# A nanobody on a small helical bacterial protein: a running account of side-chain changes

The target is the DUF2018 domain-containing protein from Campylobacter. The surface covered by the binder combines a loop near the start of the chain with the faces of two helices. It is a mixed surface: an exposed phenylalanine and isoleucine in the loop, then a helical patch where isoleucine and leucine sit among serines, a proline and a lysine. The binder is a nanobody, a single antibody domain that reaches its target mainly through three loops, CDR1, CDR2 and CDR3.

Nothing described here has been made or tested in a laboratory: the structures are computed models, and every statement about binding is a prediction.

Target sequence: MDIFESSPRQKFFDIIFNANQNIVETEIENLLIEFVHLKKTLKDKELTISNLDNEAIQDELNDIFIQLSSNILSNSE

Starting nanobody sequence: QVQLQESGGGLVQSGGSLRLSCAASRNTSSIFVMGWYRQAPGNQRELVASILYGVGTDYVDSVKGRFTISRDIAENTVYLQMNSLNPEDTAVYYCKGAEPGRDGNIHYWGKGTQVTVSS

A model of the two together, with the target as the first chain:
């Protein structure tokens, strides 16, 4: 596979399926814990979620894919 | 729009060393993969080394143990340390980067720097 052609999404899923299980579990749990904090904060403040447009969602997802991939790779060394 | 500029090429004797640099025109945090290609006359351009997210390195077999790719995100620069050079390493070396775009990755190429290894 050409390393320059695959997307951040494609690289992320390839990495998590081939990385050390404990490292992957830790990174995923950290993300879920952050999500729990966000949900509780929204509930306590009685805020609702606004919709983002599709382009903004993809930009944010790419950033998350890159961040999580980098964390997993850094901890695998 | 990113412009990549290579430097550090030149003439070196067999067994010698060179360090190539590839400087980017702006902050490169969105460029998630960078690498070095080389092309000798009459040959296709080949990937020599790549670095993913600043940490995941890979090399073509012919340069493993001799070449080291690294990235300094703060300086927006990627390096290729080339040790134990031999005449077969003679080529124009090109820097490449990619960042996410709407319809796949956006690719950036440098203009190249000549490396010549004399026997």
């Amino acid at each position: 596979m050409d390393i320059f052609e695959s997307s951040p999404r494609q690289k992320f899923f390839d990495i998590i399926f081939n990385a050390n299980q404990n490292i992957v579990e830790t990174e995923i749990e950290n993300l879920l814990i952050e999500f729990v904090h966000l949900k509780k904060t929204l509930k306590d403040k009685e805020l609702t979620i606004s919709n983002l447009d599709n382009e903004a969602i993809q930009d944010e997802l790419n950033d998350i894919f890159i961040q999580l991939s980098s964390n997993i790779l850094s901890n695998s060394e | 729009q990113v412009q990549l500029q290579e430097s550090g090429g030149g003439l070196v004797q067999s067994g010698g060393s060179l360090r190539l640099s590839c400087a980017a025109s702006r902050n490169t945090s969105s460029i998630f993969v960078m690498g070095w290609y080389r092309q000798a006359p009459g040959n296709q351009r080949e990937l020599v080394a790549s670095i993913l997210y600043g940490v995941g390195t890979d090399y073509v077999d012919s340069v493993k143990g001799r070449f080291t790719i690294s990235r300094d995100i703060a300086e927006n620069t990627v390096y290729l340390q080339m040790n134990s050079l031999n005449p077969e390493d003679t080529a124009v070396y090109y820097c490449k980067g990619a960042e996410p775009g709407r319809d796949g990755n956006i690719h950036y190429w440098g203009k190249g720097t000549q490396v010549t290894v004399s026997s």

Residues are numbered sequentially along each chain as shown, not by an antibody numbering scheme.

In the starting model, the binder's Phe32 (CDR1) lies against the target's Pro8, Lys11 and Ile66. Tyr53 (CDR2) covers target Ile66, Ser69, Ser70 and Leu73, with binder Leu52 and Val55 also touching Leu73. Around target Phe4 gather binder Val33, Tyr37, Lys96, Ala98 and His107. Binder Pro100 (CDR3) meets target Pro8 and Asn62, and the side chain of binder Asn105 hydrogen-bonds to the target backbone at Phe4 and Ser6. This design is the first incumbent; each trial changes the incumbent of the moment.

## Trial 1: arginine in place of Gly56

The change is in CDR2 of the binder: arginine in place of Gly56. Judged against the incumbent, the Arg56 variant's predicted hold on the target is firmer, and it becomes the new incumbent.

Gly56 has no side chain and makes no steady contact with the target. In the model, Arg56 reaches target Leu73. A likely reason for the gain is that the long carbon chain of arginine can cover a leucine while its charged end stays in water.

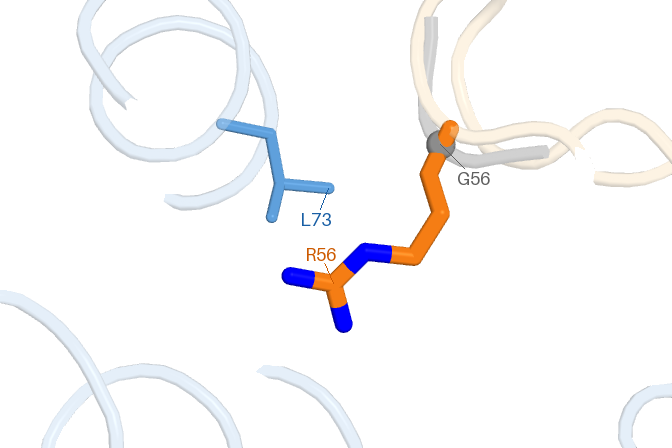
Close-up of arginine in place of binder Gly56, near target Leu73, with the old side chain in gray, the new one in orange and the target's residues in blue. Only one of the repeated predictions is pictured each time, with dashes for its possible hydrogen bonds; the text counts only contacts that most of the models share.

## Trial 2: phenylalanine in place of Tyr53, arginine in place of Glu99

Two changes come together: phenylalanine in place of Tyr53 in CDR2, and arginine in place of Glu99 in CDR3. Incorporating both is predicted to boost affinity, and the pair is carried forward into the new incumbent.

Tyr53 already lies against target Ile66, Ser69, Ser70 and Leu73. Phe53 keeps all four and adds Lys11 and Ile15, while the binder's backbone at position 53 gains a hydrogen bond to Ser70. Phenylalanine is tyrosine without the polar hydroxyl, which may suit a patch containing two isoleucines and a leucine. Neither Glu99 nor Arg99 makes a steady contact, so the contacts point towards position 53, but the two changes were never separated.

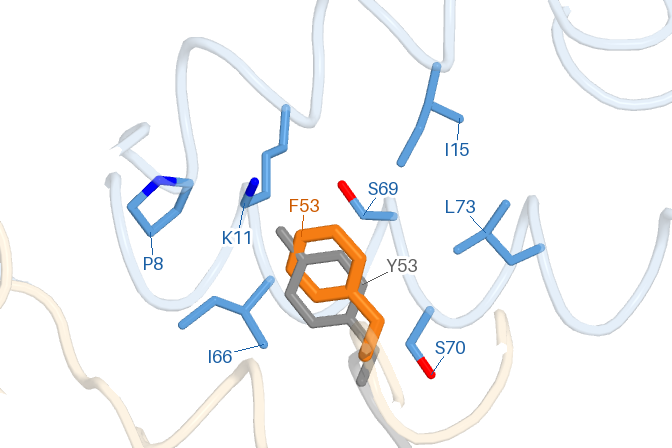
Close-up of phenylalanine in place of binder Tyr53, with target Pro8, Lys11, Ile15, Ile66, Ser69, Ser70 and Leu73.

## Trial 3: tyrosine in place of Phe32, isoleucine in place of Phe53

This trial places tyrosine at Phe32 in CDR1 and isoleucine at Phe53 in CDR2. After the two changes, the binder is expected to hold on to the target far more loosely than the incumbent does, so the incumbent stands.

In the incumbent, Phe32 touches target Pro8, Lys11 and Ile66, and Phe53 spreads over six target residues from Lys11 to Leu73. For the double variant the model doesn't settle on a reliable placement, so its new contacts can't be read. One change adds a hydroxyl to an aromatic ring and the other removes a ring altogether; either could be costly, and this trial can't say which is.

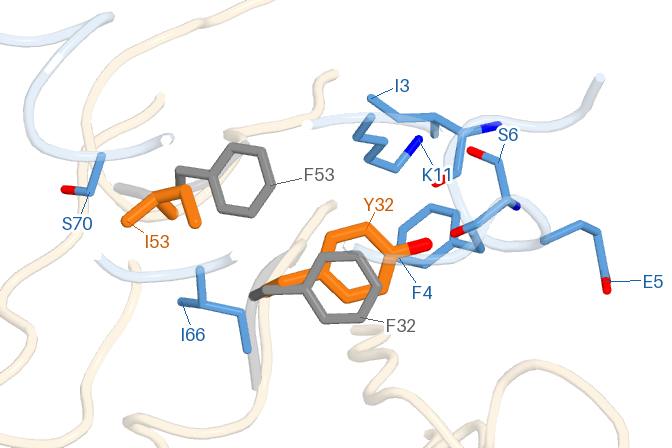
Close-up of isoleucine in place of binder Phe53 and tyrosine in place of binder Phe32, laid onto the earlier design's pose, with target Ile3, Phe4, Glu5, Ser6, Lys11, Ile66 and Ser70.

## Trial 4: glutamate in place of Phe53

A single change in CDR2 puts glutamate in place of Phe53. Judged against the incumbent, the Glu53 variant's predicted hold on the target is much looser, and the change is not kept.

Glu53 still touches target Ile66, Ser70 and Leu73, but the contacts with Lys11, Ile15 and Ser69 are gone, along with the backbone hydrogen bond to Ser70. The probable problem is a negative charge set among greasy side chains. The target's Lys11 is close by and positively charged, yet the model shows no salt bridge to it that might repay the loss.

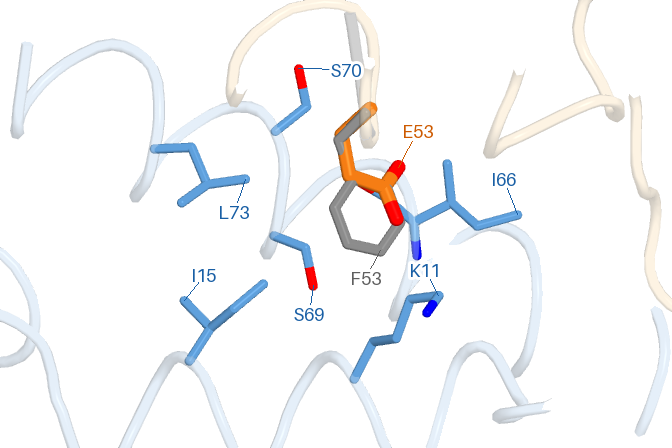
Close-up of glutamate in place of binder Phe53, with target Lys11, Ile15, Ile66, Ser69, Ser70 and Leu73.

## Trial 5: aspartate in place of Phe53, threonine in place of Asn105

Here aspartate takes the place of Phe53 in CDR2 and threonine the place of Asn105 in CDR3. Incorporating the pair is predicted to reduce affinity by a large margin, and the incumbent remains.

Besides the broad contact made by Phe53, the incumbent has the side chain of Asn105 hydrogen-bonding to the target backbone at Phe4, Glu5 and Ser6. No dependable pose emerges for the variant, so neither new residue can be assigned contacts. Aspartate, like glutamate, would bring charge to an apolar patch, which may account for part of the loss. The share due to threonine is unknown.

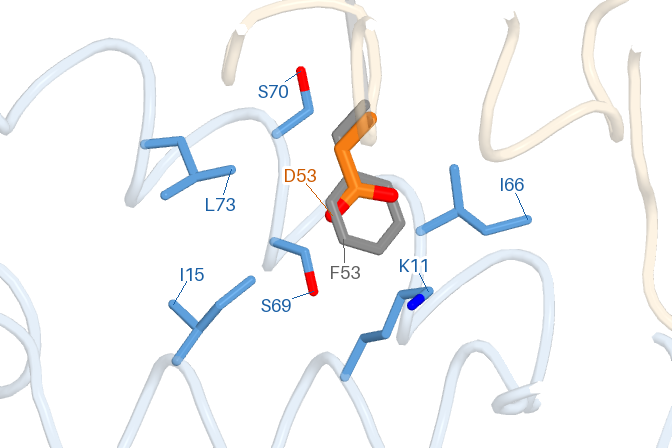
Close-up of aspartate in place of binder Phe53, laid onto the earlier design's pose, with target Lys11, Ile15, Ile66, Ser69, Ser70 and Leu73.

## Trial 6: serine in place of Gly35, leucine in place of Ser50

The two changes are serine in place of Gly35, in CDR1, and leucine in place of Ser50, in CDR2. After them, the binder is predicted to grip the target far more loosely than the incumbent does, and neither is carried forward.

Both original residues are small and make only slight contact, Gly35 with target Phe4 and Ser50 with target Ile3. The variant has no pose that can be trusted. Since both replacements are larger, crowding beside the target's loop is a possible explanation, though the model doesn't show it directly and the two effects can't be told apart.

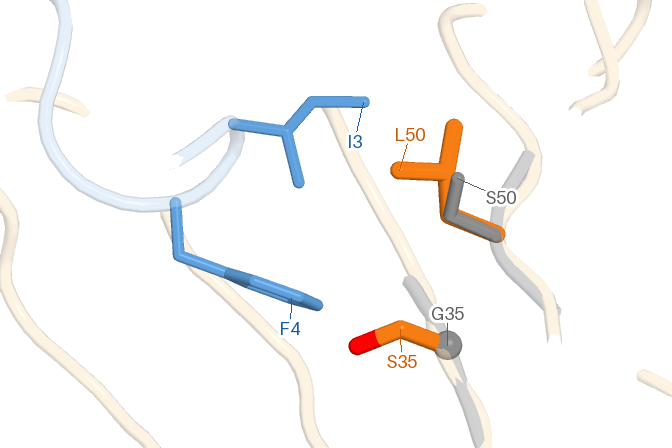
Close-up of leucine in place of binder Ser50 and serine in place of binder Gly35, laid onto the earlier design's pose, with target Ile3 and Phe4.

## Trial 7: tyrosine in place of Leu52, lysine in place of Val55

Both changes lie in CDR2: tyrosine in place of Leu52 and lysine in place of Val55. Judged against the incumbent, the double variant's predicted hold on the target is much looser, and the incumbent stays.

Tyr52 keeps Leu52's contact with target Lys11 and adds one with Ile3. Lys55 keeps Val55's contact with Leu73 but loses Ser74. Elsewhere, the backbone hydrogen bond from binder Phe53 to Ser70 disappears, as does the one from Asn105 to the backbone of Glu5. Swapping an apolar valine for a charged lysine beside a leucine may be part of the trouble, but tyrosine shares the suspicion.

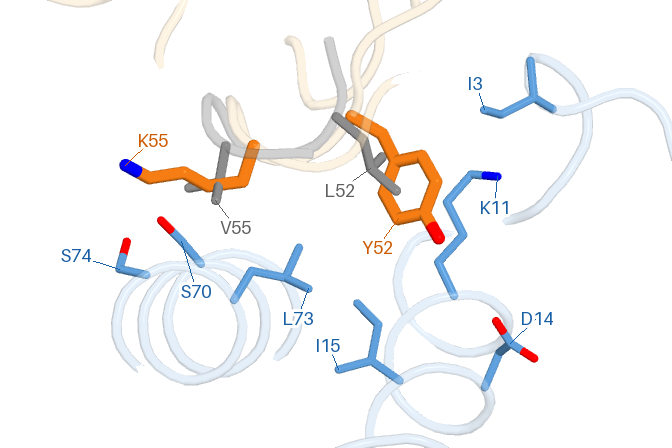
Close-up of tyrosine in place of binder Leu52 and lysine in place of binder Val55, with target Ile3, Lys11, Asp14, Ile15, Ser70, Leu73 and Ser74.

## Trial 8: leucine in place of Phe32

One change in CDR1 is tried: leucine in place of Phe32. Incorporating it is expected to reduce affinity sharply, and the incumbent is unchanged.

Phe32 lies against target Pro8, Lys11 and Ile66. With Leu32 the model finds no convincing placement, so there are no new contacts to compare. Leucine is also apolar, which suggests that greasiness alone isn't enough here and that the flat aromatic ring matters. Because this change stands alone, the predicted loss belongs to position 32.

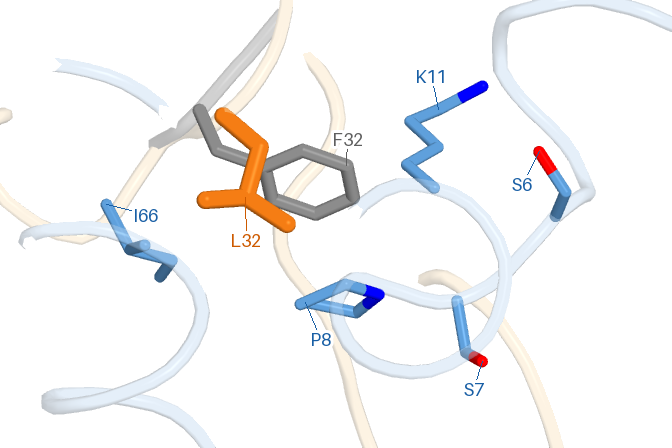
Close-up of leucine in place of binder Phe32, laid onto the earlier design's pose, with target Ser6, Ser7, Pro8, Lys11 and Ile66.

## Trial 9: isoleucine in place of Phe53, tryptophan in place of Arg56

CDR2 receives two changes, isoleucine in place of Phe53 and tryptophan in place of Arg56. After them, the binder is predicted to hold on to the target far more loosely than the incumbent does, and both are dropped.

Ile53 touches only target Ser69 and Ser70. Contacts with Lys11, Ile15, Ile66 and Leu73 are lost, as is the backbone hydrogen bond to Ser70. Trp56 still reaches Leu73, just as Arg56 does. The shrinkage of contact at position 53 fits the smaller size of isoleucine, although tryptophan's own effect isn't isolated.

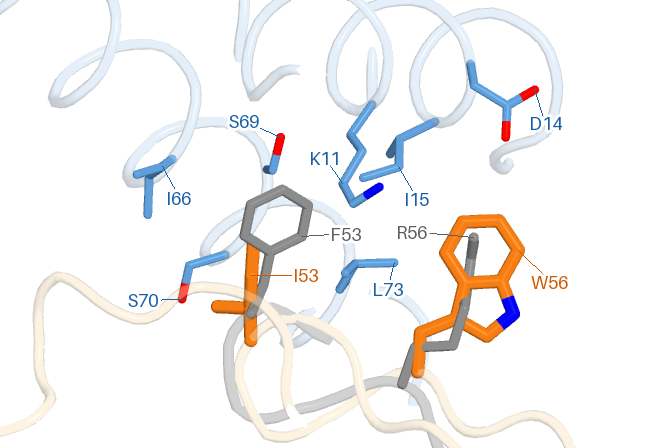
Close-up of isoleucine in place of binder Phe53 and tryptophan in place of binder Arg56, with target Lys11, Asp14, Ile15, Ile66, Ser69, Ser70 and Leu73.

## Trial 10: phenylalanine in place of Met34, isoleucine in place of Pro100

This trial pairs phenylalanine in place of Met34, in CDR1, with isoleucine in place of Pro100, in CDR3. Judged against the incumbent, the variant's predicted hold on the target is much looser, so the incumbent stands.

Met34 only grazes target Phe4, while Pro100 rests against target Pro8 and Asn62. The variant's pose is too uncertain to show what replaces these contacts. Both new side chains are bulkier than the old in at least some respect, but the contacts don't explain the loss, nor which change causes it.

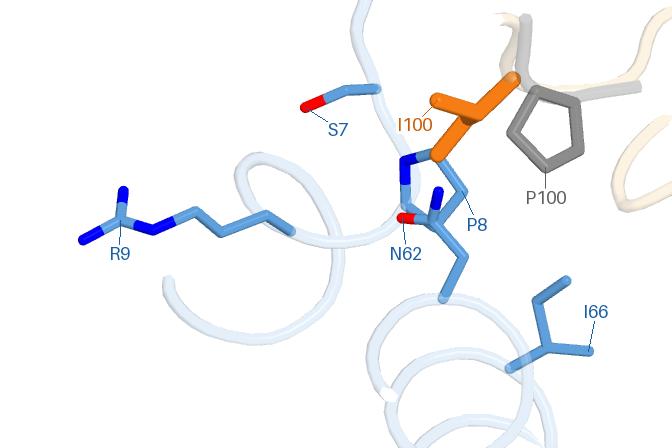
Close-up of isoleucine in place of binder Pro100, laid onto the earlier design's pose, with target Ser7, Pro8, Arg9, Asn62 and Ile66.

## Trial 11: alanine in place of Pro100

Position 100 in CDR3 is changed alone, with alanine in place of Pro100. Incorporating alanine is not expected to alter affinity appreciably, and the incumbent is retained.

Ala100 touches the same two target residues as Pro100 did, Pro8 and Asn62. A small apolar side chain seems to be sufficient here, and proline's ring doesn't appear to be essential.

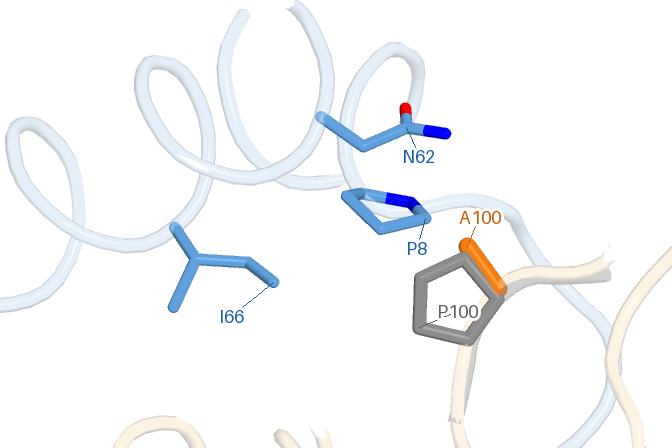
Close-up of alanine in place of binder Pro100, with target Pro8, Asn62 and Ile66.

## Trial 12: aspartate in place of Ala98

A single change in CDR3 sets aspartate in place of Ala98. After it, the binder is predicted to hold on to the target far more loosely than the incumbent does, and the change is not kept.

Ala98 makes light contact with target Phe4; Asp98 makes a fuller one, yet the whole binder shifts. Binder Phe32 leaves Pro8 and moves onto Ser69, Ser70 and Leu73, while Phe53 loses Lys11 and Ile66. A charged group beside the aromatic Phe4 is a plausible cause. More contact at one position doesn't make up for displacing the two phenylalanines.

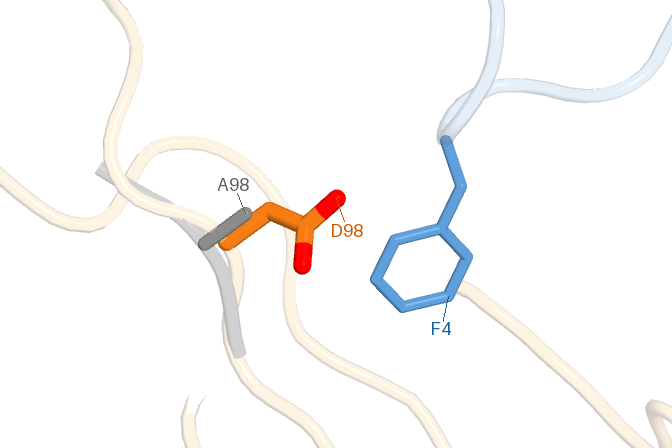
Close-up of aspartate in place of binder Ala98, with the old binder laid onto the new pose, and target Phe4.

## Trial 13: lysine in place of Ser30, phenylalanine in place of Leu52

The changes are lysine in place of Ser30, in CDR1, and phenylalanine in place of Leu52, in CDR2. Judged against the incumbent, the double variant's predicted hold on the target is looser, and the incumbent remains.

Ser30 barely meets target Ile66, whereas Lys30 forms a salt bridge with target Asp63. Phe52 keeps Lys11 and adds Ile3, which binder Leu47 now touches too. Against these gains, Phe32 loses Lys11, Val33 loses Ile3, and Asn105 loses its hydrogen bond to the backbone of Glu5. The larger ring at position 52 may disturb its neighbors, while the new salt bridge looks sensible in itself; the trial can't separate them.

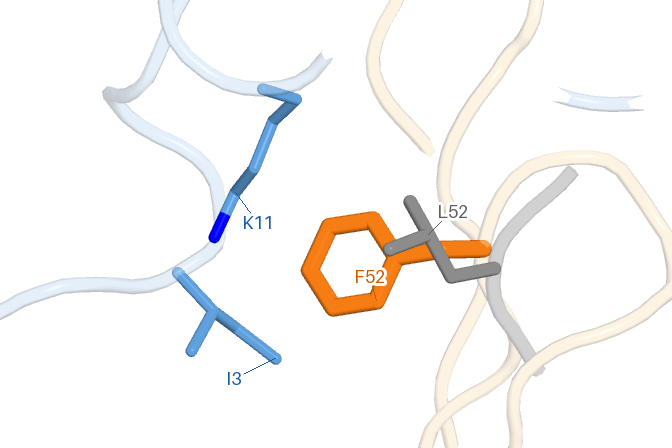
Close-up of phenylalanine in place of binder Leu52, with target Ile3 and Lys11.

## Trial 14: glycine in place of Ser30, asparagine in place of Gly35

Two CDR1 changes are combined, glycine in place of Ser30 and asparagine in place of Gly35. Incorporating them is predicted to reduce affinity greatly, and neither is carried forward.

Ser30 and Gly35 each make only slight contact in the incumbent, with target Ile66 and Phe4 respectively. The variant lacks a pose firm enough to interpret. Asparagine is larger and more polar than glycine, so position 35 is a reasonable suspect, but that remains a guess.

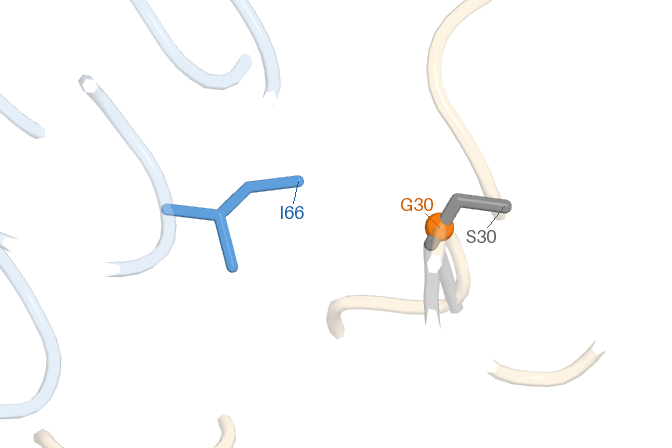
Close-up of glycine in place of binder Ser30, laid onto the earlier design's pose, with target Ile66.

## Trial 15: glycine in place of Arg56

This trial restores the starting residue in CDR2, with glycine in place of Arg56. After the change, the binder is expected to hold on to the target more loosely than the incumbent does, and Arg56 stays.

Arg56 lies along target Leu73, and Gly56 scarcely meets it. The loss is consistent with the cover that a long side chain gives that leucine, and since this change is alone, it belongs to position 56.

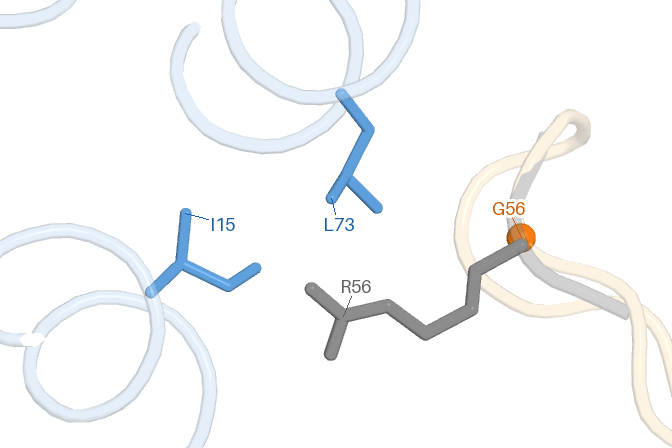
Close-up of glycine in place of binder Arg56, with target Ile15 and Leu73.

## Trial 16: arginine in place of Ser30, proline in place of Asp103

Arginine takes the place of Ser30 in CDR1, and proline the place of Asp103 in CDR3. Judged against the incumbent, the double variant's predicted hold on the target is firmer, and it becomes the new incumbent.

Arg30 lies against target Asp59 and Asp63 and forms salt bridges with both, where Ser30 had only a slight contact with Ile66. Binder Arg102 also trades its salt bridge with target Glu55 for one with Asp59. Opposite charges offer a natural reason for the gain. Position 103 has no steady contact before or after, though proline could still matter by altering the loop, so the credit isn't settled.

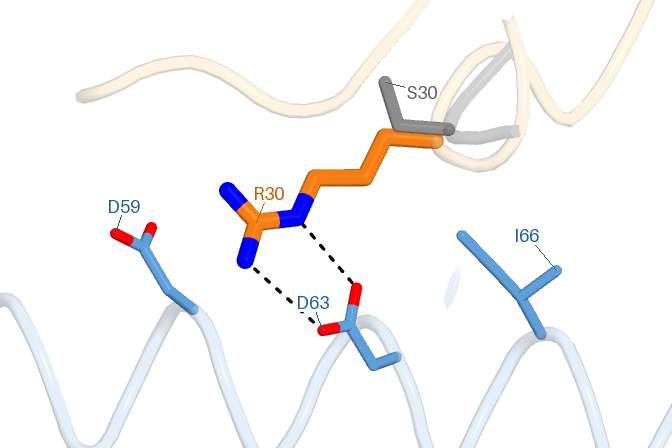
Close-up of arginine in place of binder Ser30, with target Asp59, Asp63 and Ile66.

## Trial 17: isoleucine in place of Val55, serine in place of Arg56

Neighboring CDR2 residues change together, with isoleucine in place of Val55 and serine in place of Arg56. Incorporating both is predicted to reduce affinity, so the incumbent is kept.

Ile55 holds target Leu73 and adds Ser70 and Ser74, but Ser56 makes no steady contact. Also lost are the backbone hydrogen bond from Phe53 to Ser70 and the one from Arg102 to the backbone of Glu55. Serine is too short to replace arginine's cover of Leu73, a likely part of the loss; isoleucine's share is unclear.

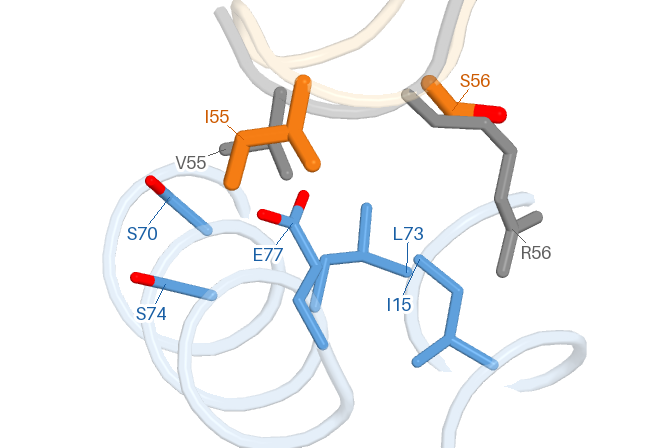
Close-up of isoleucine in place of binder Val55 and serine in place of binder Arg56, with target Ile15, Ser70, Leu73, Ser74 and Glu77.

## The final design

The best design overall is the incumbent set in Trial 16. It carries Arg30, Phe53, Arg56, Arg99 and Pro103, and is predicted to bind far better than the starting nanobody. Confidence in its modelled interface is moderate.

Final nanobody sequence: QVQLQESGGGLVQSGGSLRLSCAASRNTSRIFVMGWYRQAPGNQRELVASILFGVRTDYVDSVKGRFTISRDIAENTVYLQMNSLNPEDTAVYYCKGARPGRPGNIHYWGKGTQVTVSS

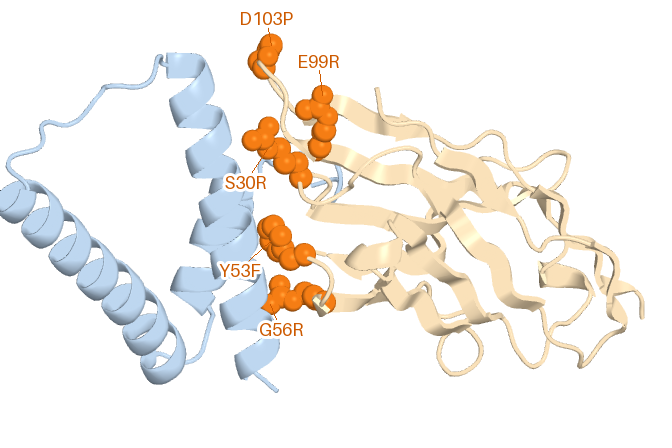
The whole final complex, with the target in pale blue, the binder in pale orange and the side chains that differ from the start shown as orange spheres.

## What this target wants from a binder

The predictions favor an aromatic, uncharged core. Position 53 does best with phenylalanine, which covers target Lys11, Ile15, Ile66, Ser69, Ser70 and Leu73. Glutamate alone fares much worse there, and aspartate and isoleucine appear only in combinations that fail badly. Position 32 also favors phenylalanine: leucine alone is heavily penalized, and tyrosine is doubtful, having been tried only alongside another change.

At the edge of this core, position 56 favors a long side chain that can lie over Leu73. Arginine beats glycine in both directions of the swap, while tryptophan and serine were never tested alone. Near the target's acidic Asp59 and Asp63, a positive charge at position 30 looks useful. Arginine appears in a better design and lysine in a worse one, each with a partner change, so this lesson is tentative.

Around target Phe4, the predictions favor keeping Ala98 small and uncharged, and they give no encouragement to enlarging Gly35 or Ser50. Position 100 tolerates proline or alanine equally well. Asn105 is worth preserving for its hydrogen bonds to the loop's backbone, although its replacement was never isolated, and the same caution covers Leu52 and Val55.

What to avoid, above all, is a negative charge against the apolar patch or Phe4. It is also unwise to judge a change by its own new contacts alone: several variants gain a local contact while the surrounding interface loosens, and their predicted binding falls.